# Nanobody variants against a staphylococcal sigma factor

A phenylalanine on a helix, flanked by other hydrophobic residues and several acidic ones, marks this site on a Sigma-70 family RNA polymerase sigma factor from Staphylococcus. The binder is a 126-residue nanobody with three binding loops, CDR1 to CDR3. All structures and binding outcomes here are predicted by computation, and none is measured.

Target sequence: MNYDKATLRKFILNYHSIQKNDEVSDNNDNLDDFFEINNQEETNLFDENNIEEVIFYNELENIVERVGTDKEYFIFILLTEGYSYKEIGDVFNVTAGRIGQMFNNLLEKLS

Starting nanobody: QVQLQESGGGLVQAGGSLRLSCAASGRTVRILIDGWYRQAPGKEREFVATIYSAGPTYYADSVKGRFTISRDNAKNTVYLQMNSLKPEDTAVYYCAASRIVDIRLLGRVPSDYQYWGQGTQVTVSS

This is the structural model for those sequences.
């Protein structure tokens, strides 16, 4: 695998948001109740719209599991689930800055 | 599919010790969290202990200082060492594991875990 660090960082940190955006839900629009109900449609429909991202995620996860430490793999999973550096740091009893350093070390192994 | 099997349960006198084991088999996908839960008759399943694959452990207040969770990655096995057992520790003990982690909910409700064992009975006589 030969992707640059910036591309990998952006994908990993935004993967959770990609899933949220594919839901196509806008509960702040007060058009009427019918449109609001329709905007809460099934998530299965949105999985089809991001299939390339899911395929890349699965390939990346397999690589991270092989080359990363236990902590690096854990950090990868939590970042793709949308947790912040601080939230992850609280689990390990370390600073958010330390989580950022560990994530950067993982990115160097992937690039 | 990950399969979990508990062992080591039984009858023990108050003040005694037991070690429970939870062997995992099936897919080789890494487990991120393991836990022990227990359920006494007529009660809800309650949290006992959890261990993250990255090392941190957490315990229910009722067992802290008496129980120790550990993991042997080479054997793919999680242990619960139970010391100073009391009659109120009597329950069916379940091991649990997950590849998916919700750190906001971990250790608080059984629904956080994807995989469960069948349970092993621990009975502590007074």
């Amino acid at each position: 695998m030969n992707y640059d660090k910036a591309t990998l960082r952006k994908f990993i940190l935004n993967y959770h948001s990609i899933q949220k955006n594919d839901e196509v839900s806008d509960n702040n629009d007060n058009l009427d109740d019918f449109f609001e109900i329709n905007n809460q449609e099934e998530t299965n429909l949105f999985d089809e719209n991001n299939i390339e991202e899911v395929i890349f995620y699965n390939e990346l996860e397999n690589i991270v599991e092989r080359v990363g430490t236990d902590k690096e793999y854990f950090i990868f999973i939590l970042l793709t689930e949308g947790y912040s550096y601080k939230e992850i740091g609280d689990v390990f009893n370390v600073t958010a800055g330390r989580i950022g350093q560990m994530f950067n070390n993982l990115l160097e192994k992937l690039s | 599919q990950v399969q979990l099997q508990e062992s080591g349960g039984g009858l023990v006198q108050a003040g005694g010790s037991l070690r429970l084991s939870c062997a995992a088999s099936g897919r080789t996908v890494r487990i991120l969290i393991d836990g022990w839960y227990r359920q006494a008759p007529g009660k809800e399943r309650e949290f006992v202990a959890t261990i993250y694959s990255a090392g941190p452990t957490y315990y229910a207040d009722s067992v802290k200082g008496r129980f120790t969770i550990s993991r042997d990655n080479a054997k793919n096995t999680v242990y619960l060492q139970m010391n100073s057992l009391k009659p109120e520790d009597t329950a069916v003990y379940y091991c649990a594991a997950s590849r998916i982690v919700d750190i906001r909910l971990l250790g608080r409700v059984p629904s956080d875990y994807q995989y469960w064992g069948q349970g092993t009975q621990v009975t502590v006589s007074s």

Numbering runs sequentially along each chain and follows no antibody scheme. That phenylalanine, target Phe74, initially meets binder Leu32, Tyr52 and Ala54. Each round makes one or two replacements in the working design, the best nanobody so far, and is compared with it.

Round 1. Put simply, Ala54Pro with Asp102Asn is predicted to make the binder stick far more tightly. In CDR2, proline keeps alanine's contacts with target Lys71, Phe74 and Phe92, and may stiffen the loop. In CDR3, asparagine hydrogen-bonds to target Tyr83, which aspartate only grazes. Their contributions cannot be separated, and both enter the working design.

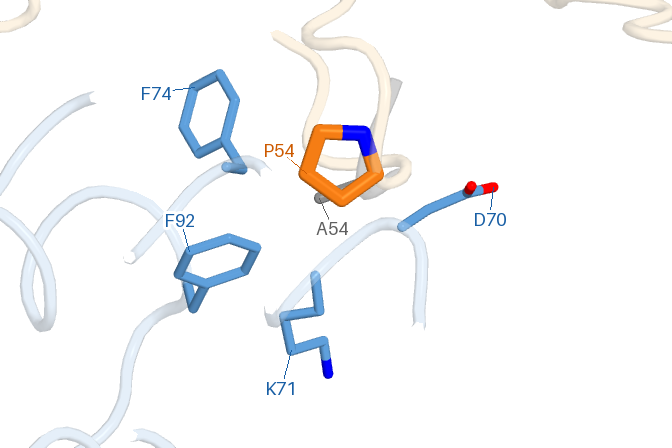
Ala54Pro beside target Asp70, Lys71, Phe74 and Phe92, with the old side chain gray, the new one orange and target residues blue. Only one of the repeated predictions is pictured each time, with dashes for its possible hydrogen bonds; some don't hold up in repeat predictions, and the text doesn't count them.

Round 2. The Ile100Leu variant is expected to bind about as strongly as the working design. Neither side chain at this CDR3 position makes lasting contact with the target, which probably explains the indifference. Ile100 stays.

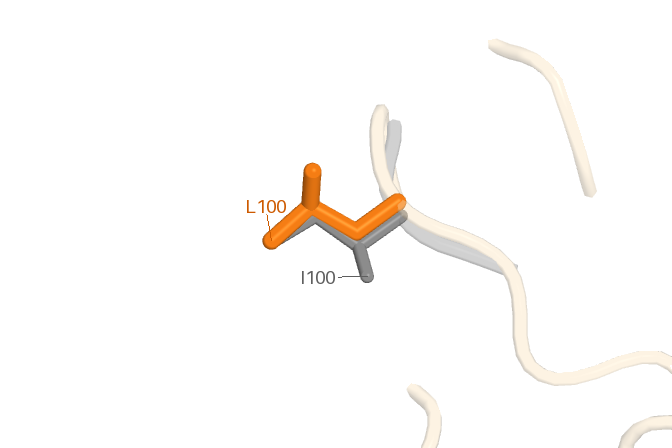
Ile100Leu, with no target residue near enough to draw.

Round 3. Leu32Tyr with Pro56Met likely makes a far looser binder, by prediction. Beforehand, Leu32 in CDR1 rests against target Tyr73, Phe74 and Ile77, and Pro56 in CDR2 against target Val91 and Phe92. The variant cannot be placed reliably, so its contacts are unknown, though either larger side chain might crowd these helices. Both replacements are dropped.

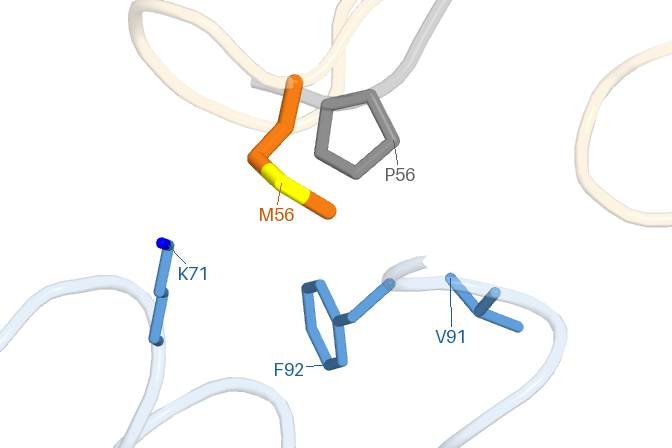
Pro56Met beside target Lys71, Val91 and Phe92.

Round 4. As far as predicted binding goes, Pro54Tyr with Asn102Leu is strongly detrimental. Tyrosine gains a hydrogen bond to the backbone of target Val91 but leaves Phe74, while leucine cannot keep the hydrogen bond to target Tyr83. The nanobody shifts, separating its Leu32 from target Ile77 and its Pro56 from target Val91 and Phe92. Either replacement could be responsible, and neither is kept.

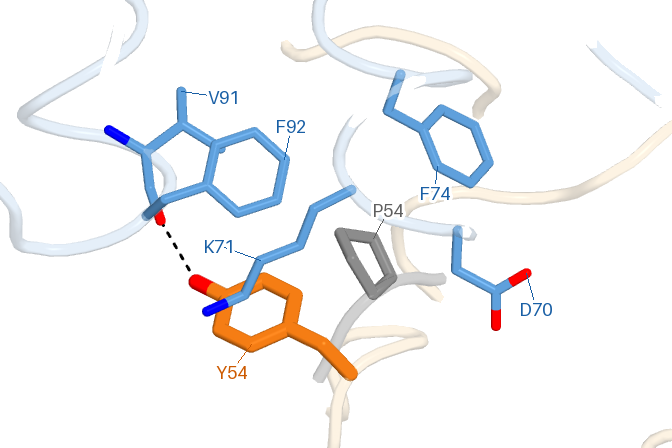
Pro54Tyr beside target Asp70, Lys71, Phe74, Val91 and Phe92.

Round 5. The Tyr52Leu mutant is predicted to bind more avidly than the working design. This CDR2 residue gives up target Val91 and retains Phe74. The contacts alone do not explain the gain, but a smaller hydrophobic side chain may fit better against the phenylalanine ring. Leu52 is carried forward.

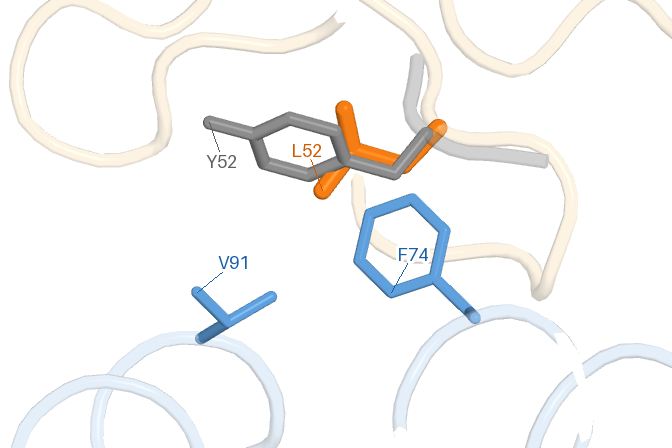
Tyr52Leu beside target Phe74 and Val91.

Round 6. Asn102Tyr with Ile103Asp is expected to make the binder stick far less tightly. Position 102 loses its hydrogen bond to target Tyr83, and position 103 loses its whole patch of target Leu78, Tyr83, Glu87, Ile88 and Val91. Elsewhere in CDR3, Val101 leaves target Phe74 and Leu106 reaches target Val91. Aspartate plausibly suits this greasy, partly acidic patch poorly, although its effect is not isolated. The pair is discarded.

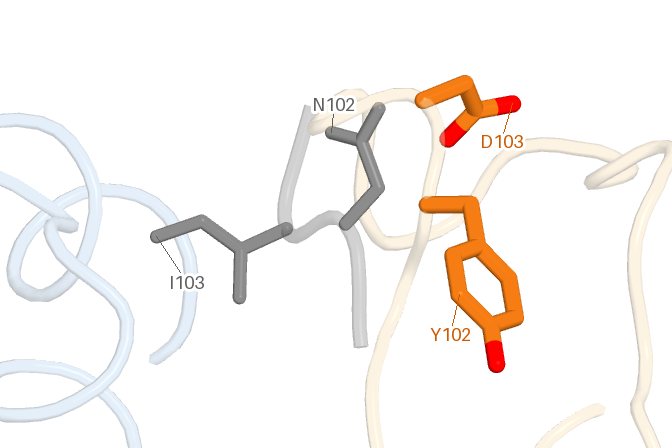
Asn102Tyr and Ile103Asp, with the old binder overlaid on the new pose and no target residue near enough to draw.

Round 7. The Pro54Trp variant probably binds far less strongly, as modelled. Tryptophan keeps proline's partners and adds target Val91, but binder Leu52 loses target Phe74 and binder Pro56 loses target Phe92. Binder Arg30 trades a salt bridge with target Glu65 for hydrogen bonds to the target backbone. The bulky ring appears to displace its neighbours, and Pro54 stays.

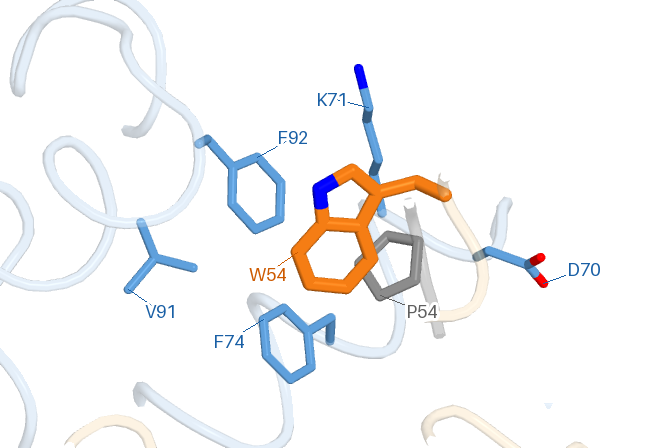
Pro54Trp beside target Asp70, Lys71, Phe74, Val91 and Phe92.

Round 8. Asp34Met leaves predicted binding neither clearly tighter nor looser. Neither residue at this CDR1 position engages the target steadily. Binder Arg30 gains a salt bridge to target Glu61 and a hydrogen bond to target Asn62, without evident benefit. Asp34 is retained.

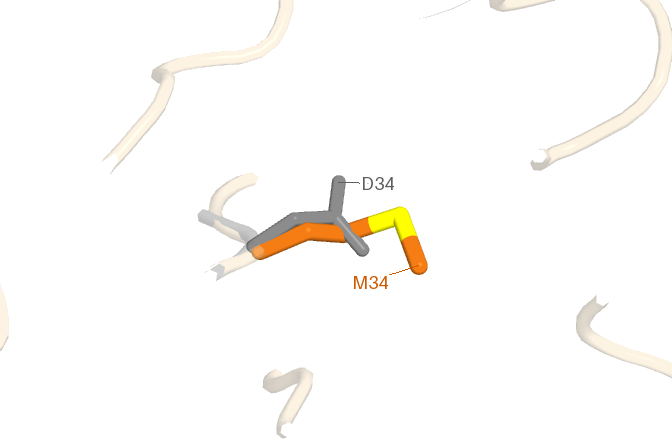
Asp34Met, with the old binder overlaid on the new pose and no target residue within drawing range.

Round 9. For computed binding, Leu52Gln is highly detrimental. Leucine lies against target Phe74, whereas the glutamine variant yields no trustworthy arrangement of the complex. A polar amide is presumably a poorer partner for that ring than either leucine or tyrosine. Leu52 remains.

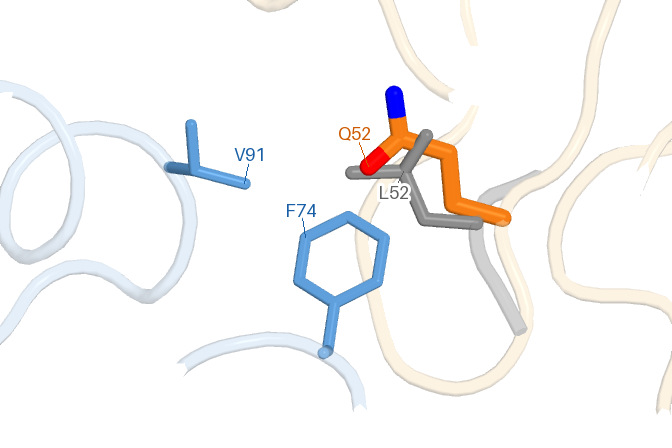
Leu52Gln beside target Phe74 and Val91.

Round 10. The mutant carrying Ser53Tyr and Pro54Met is expected to bind far less avidly. In CDR2, Ser53 only brushes target Asp70 and Phe74, while tyrosine leans on Asp70 and hydrogen-bonds to it. Binder Arg99 also gains a salt bridge to target Glu61. However, position 54 exchanges target Phe74 for Asp70, and binder Pro56 loses target Phe92. The new polar bonds seem not to repay the lost aromatic packing, and neither replacement is adopted.

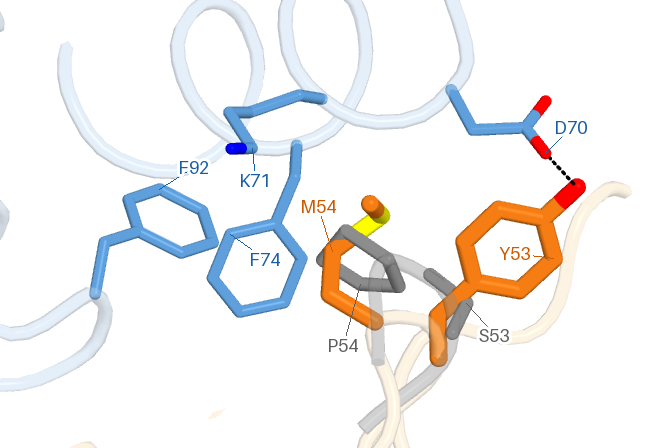
Ser53Tyr and Pro54Met beside target Asp70, Lys71, Phe74 and Phe92.

Round 11. In short, Arg30Trp with Arg104Lys is predicted to make the binder stick far less tightly. Beforehand, Arg30 in CDR1 forms a salt bridge with target Glu65 and lies against Tyr73, while Arg104 in CDR3 does likewise with target Glu87 and Tyr83. The variant has no dependable pose to inspect. Lost charge at position 30 is one possible cause, and both arginines stay.

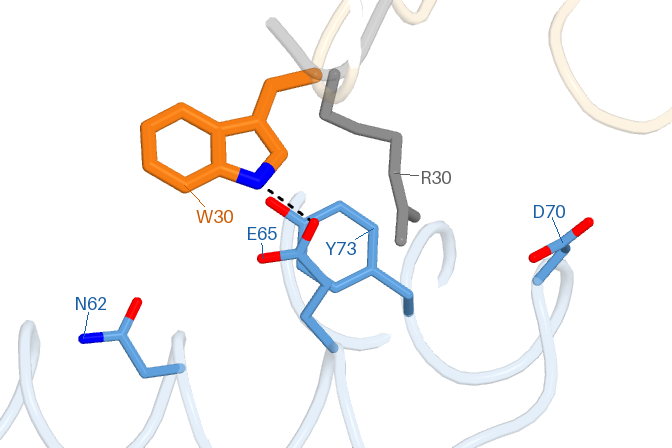
Arg30Trp beside target Asn62, Glu65, Asp70 and Tyr73.

Round 12. The Arg104Asn variant is computed to bind about as strongly as the working design. Asparagine forfeits the salt bridge to target Glu87 and scarcely reaches Tyr83, and binder Ile103 loses target Ile88. Meanwhile, binder Arg30 gains a salt bridge to target Glu61. The Glu87 bridge thus appears dispensable or compensated. The replacement is not kept.

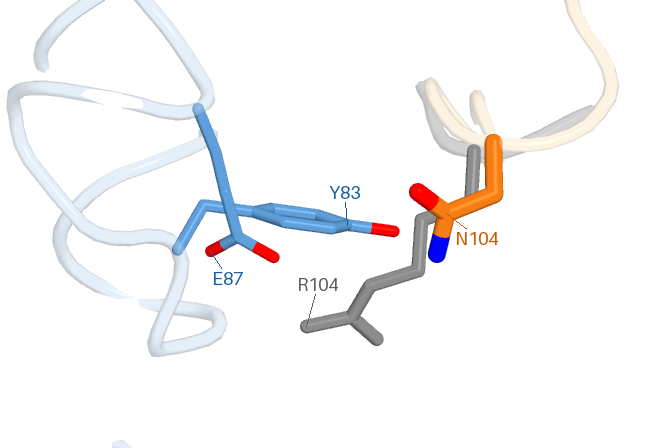
Arg104Asn beside target Tyr83 and Glu87.

Round 13. Ile103Trp is predicted to make a much looser binder. Tryptophan touches target Phe74 and Leu78 but abandons isoleucine's contacts with target Tyr83, Glu87, Ile88 and Val91. A new hydrogen bond from binder Arg30 to the backbone of target Glu65 does not compensate. Shape seems to matter here as well as hydrophobicity, and Ile103 stays.

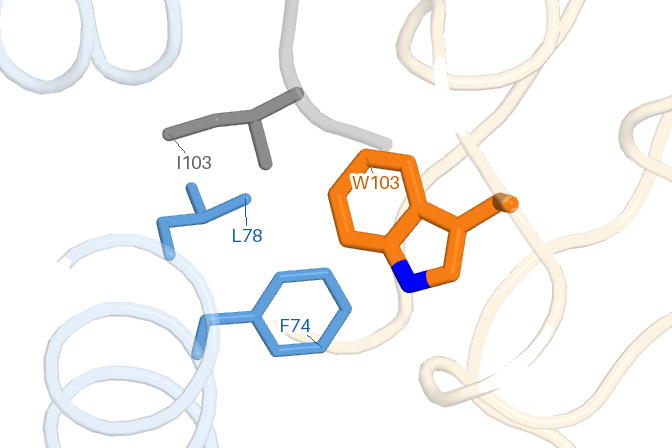
Ile103Trp beside target Phe74 and Leu78, with the old binder overlaid on the new pose.

Round 14. As far as modelled binding goes, Ser53Ile is detrimental. Isoleucine presses against target Asp70 and Phe74, which serine merely skims, while binder Ile103 loses target Ile88. Added bulk here may disturb the fit elsewhere. Ser53 is retained.

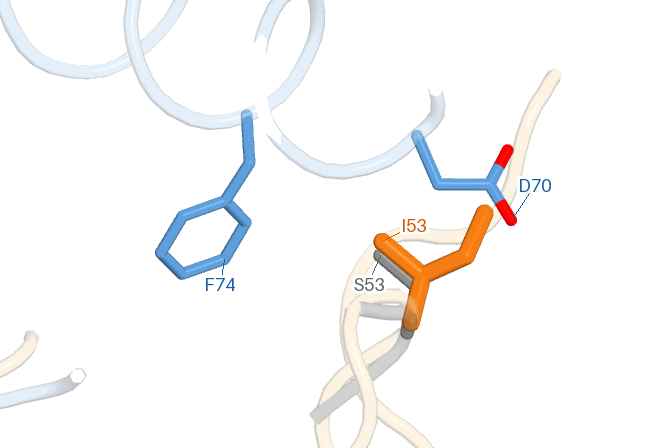
Ser53Ile beside target Asp70 and Phe74.

Round 15. The Val29Lys mutant should, by prediction, bind more avidly than the working design. Valine at this CDR1 position has no stable target contact, and lysine only grazes target Glu65. Neighbouring binder Arg30 moves its salt bridge from target Glu65 to Glu61 and hydrogen-bonds to Asn62. Similar new bonds bring no gain in round 8, so the benefit may come from added positive charge near this acidic helix. Lys29 joins the working design.

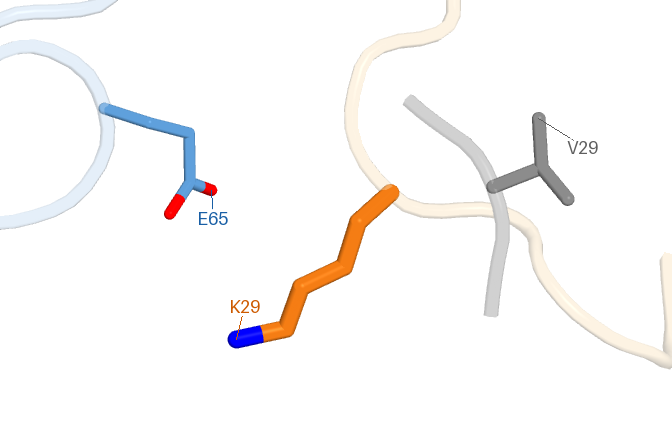
Val29Lys beside target Glu65.

Round 16. Put simply, Arg30Ile is expected to make the binder stick far less tightly. The salt bridge to target Glu61 and hydrogen bond to Asn62 disappear, and contact with target Glu65 and Tyr73 becomes marginal. Isoleucine apparently lacks the reach and charge this helix calls for. Arg30 stays.

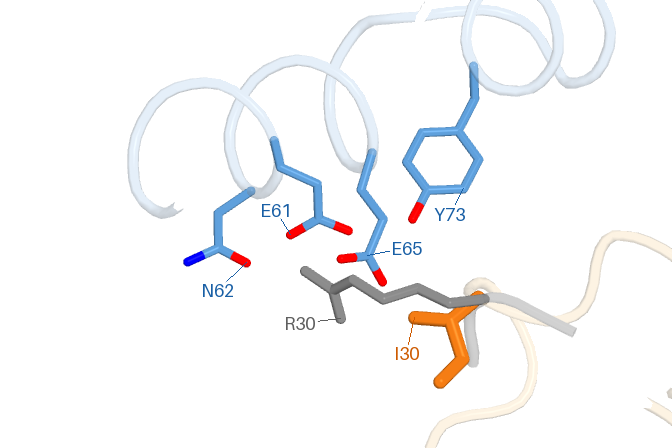
Arg30Ile beside target Glu61, Asn62, Glu65 and Tyr73.

Round 17. The variant with Leu32Met and Ser53Asn is predicted to bind far less strongly. Methionine keeps leucine's contacts with target Tyr73, Phe74 and Ile77, and asparagine hardly reaches Phe74, so the local contacts explain little. Elsewhere, binder Arg30 loses its packing against target Glu61 and Glu65, and binder Pro54 exchanges target Phe92 for Asp70. Neither replacement can be singled out, and both are dropped.

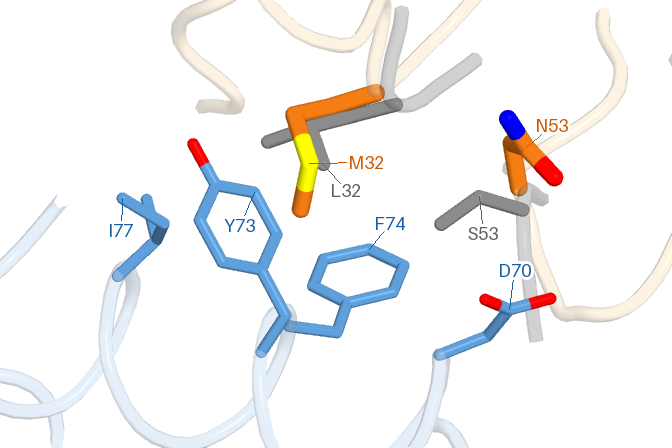
Leu32Met and Ser53Asn beside target Asp70, Tyr73, Phe74 and Ile77.

The best design overall carries Val29Lys, Tyr52Leu, Ala54Pro and Asp102Asn. It is predicted to bind far better than the start, and its interface is modelled with confidence.

Final nanobody: QVQLQESGGGLVQAGGSLRLSCAASGRTKRILIDGWYRQAPGKEREFVATILSPGPTYYADSVKGRFTISRDNAKNTVYLQMNSLKPEDTAVYYCAASRIVNIRLLGRVPSDYQYWGQGTQVTVSS

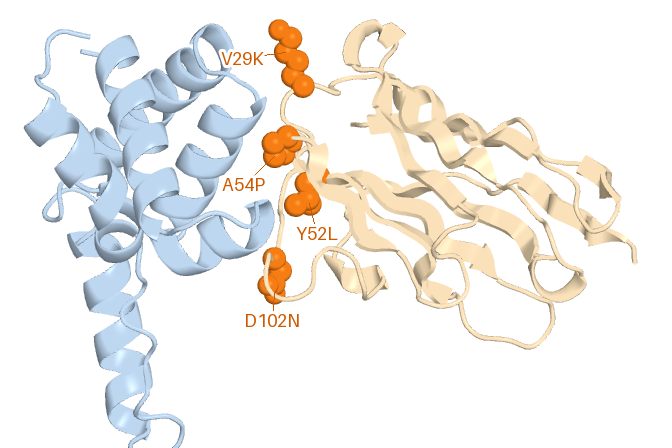
The final complex, with the target pale blue, the binder pale orange and side chains that differ from the start as orange spheres.

The predictions favor compact hydrophobic side chains around target Phe74, supplied by binder Leu32, Leu52, Pro54, Val101 and Ile103. Ile103 also spans the patch around target Leu78 and Ile88, binder Pro54 and Pro56 cover target Phe92, and binder Tyr58 hydrogen-bonds to the backbone of target Val91. Near target Glu61 and Glu65, they favor long, positive side chains, with arginine at binder position 30 and lysine at 29. Small serine suits position 53, and asparagine appears to suit 102, although it is never changed alone. Positions 34, 100 and 104 each tolerate the replacement tried singly there.

The predictions disfavor added bulk at binder positions 53, 54 and 103, a polar amide at 52, loss of arginine at 30 and possibly negative charge at 103. They give more weight to preserving the existing hydrophobic fit than to adding contacts at its expense.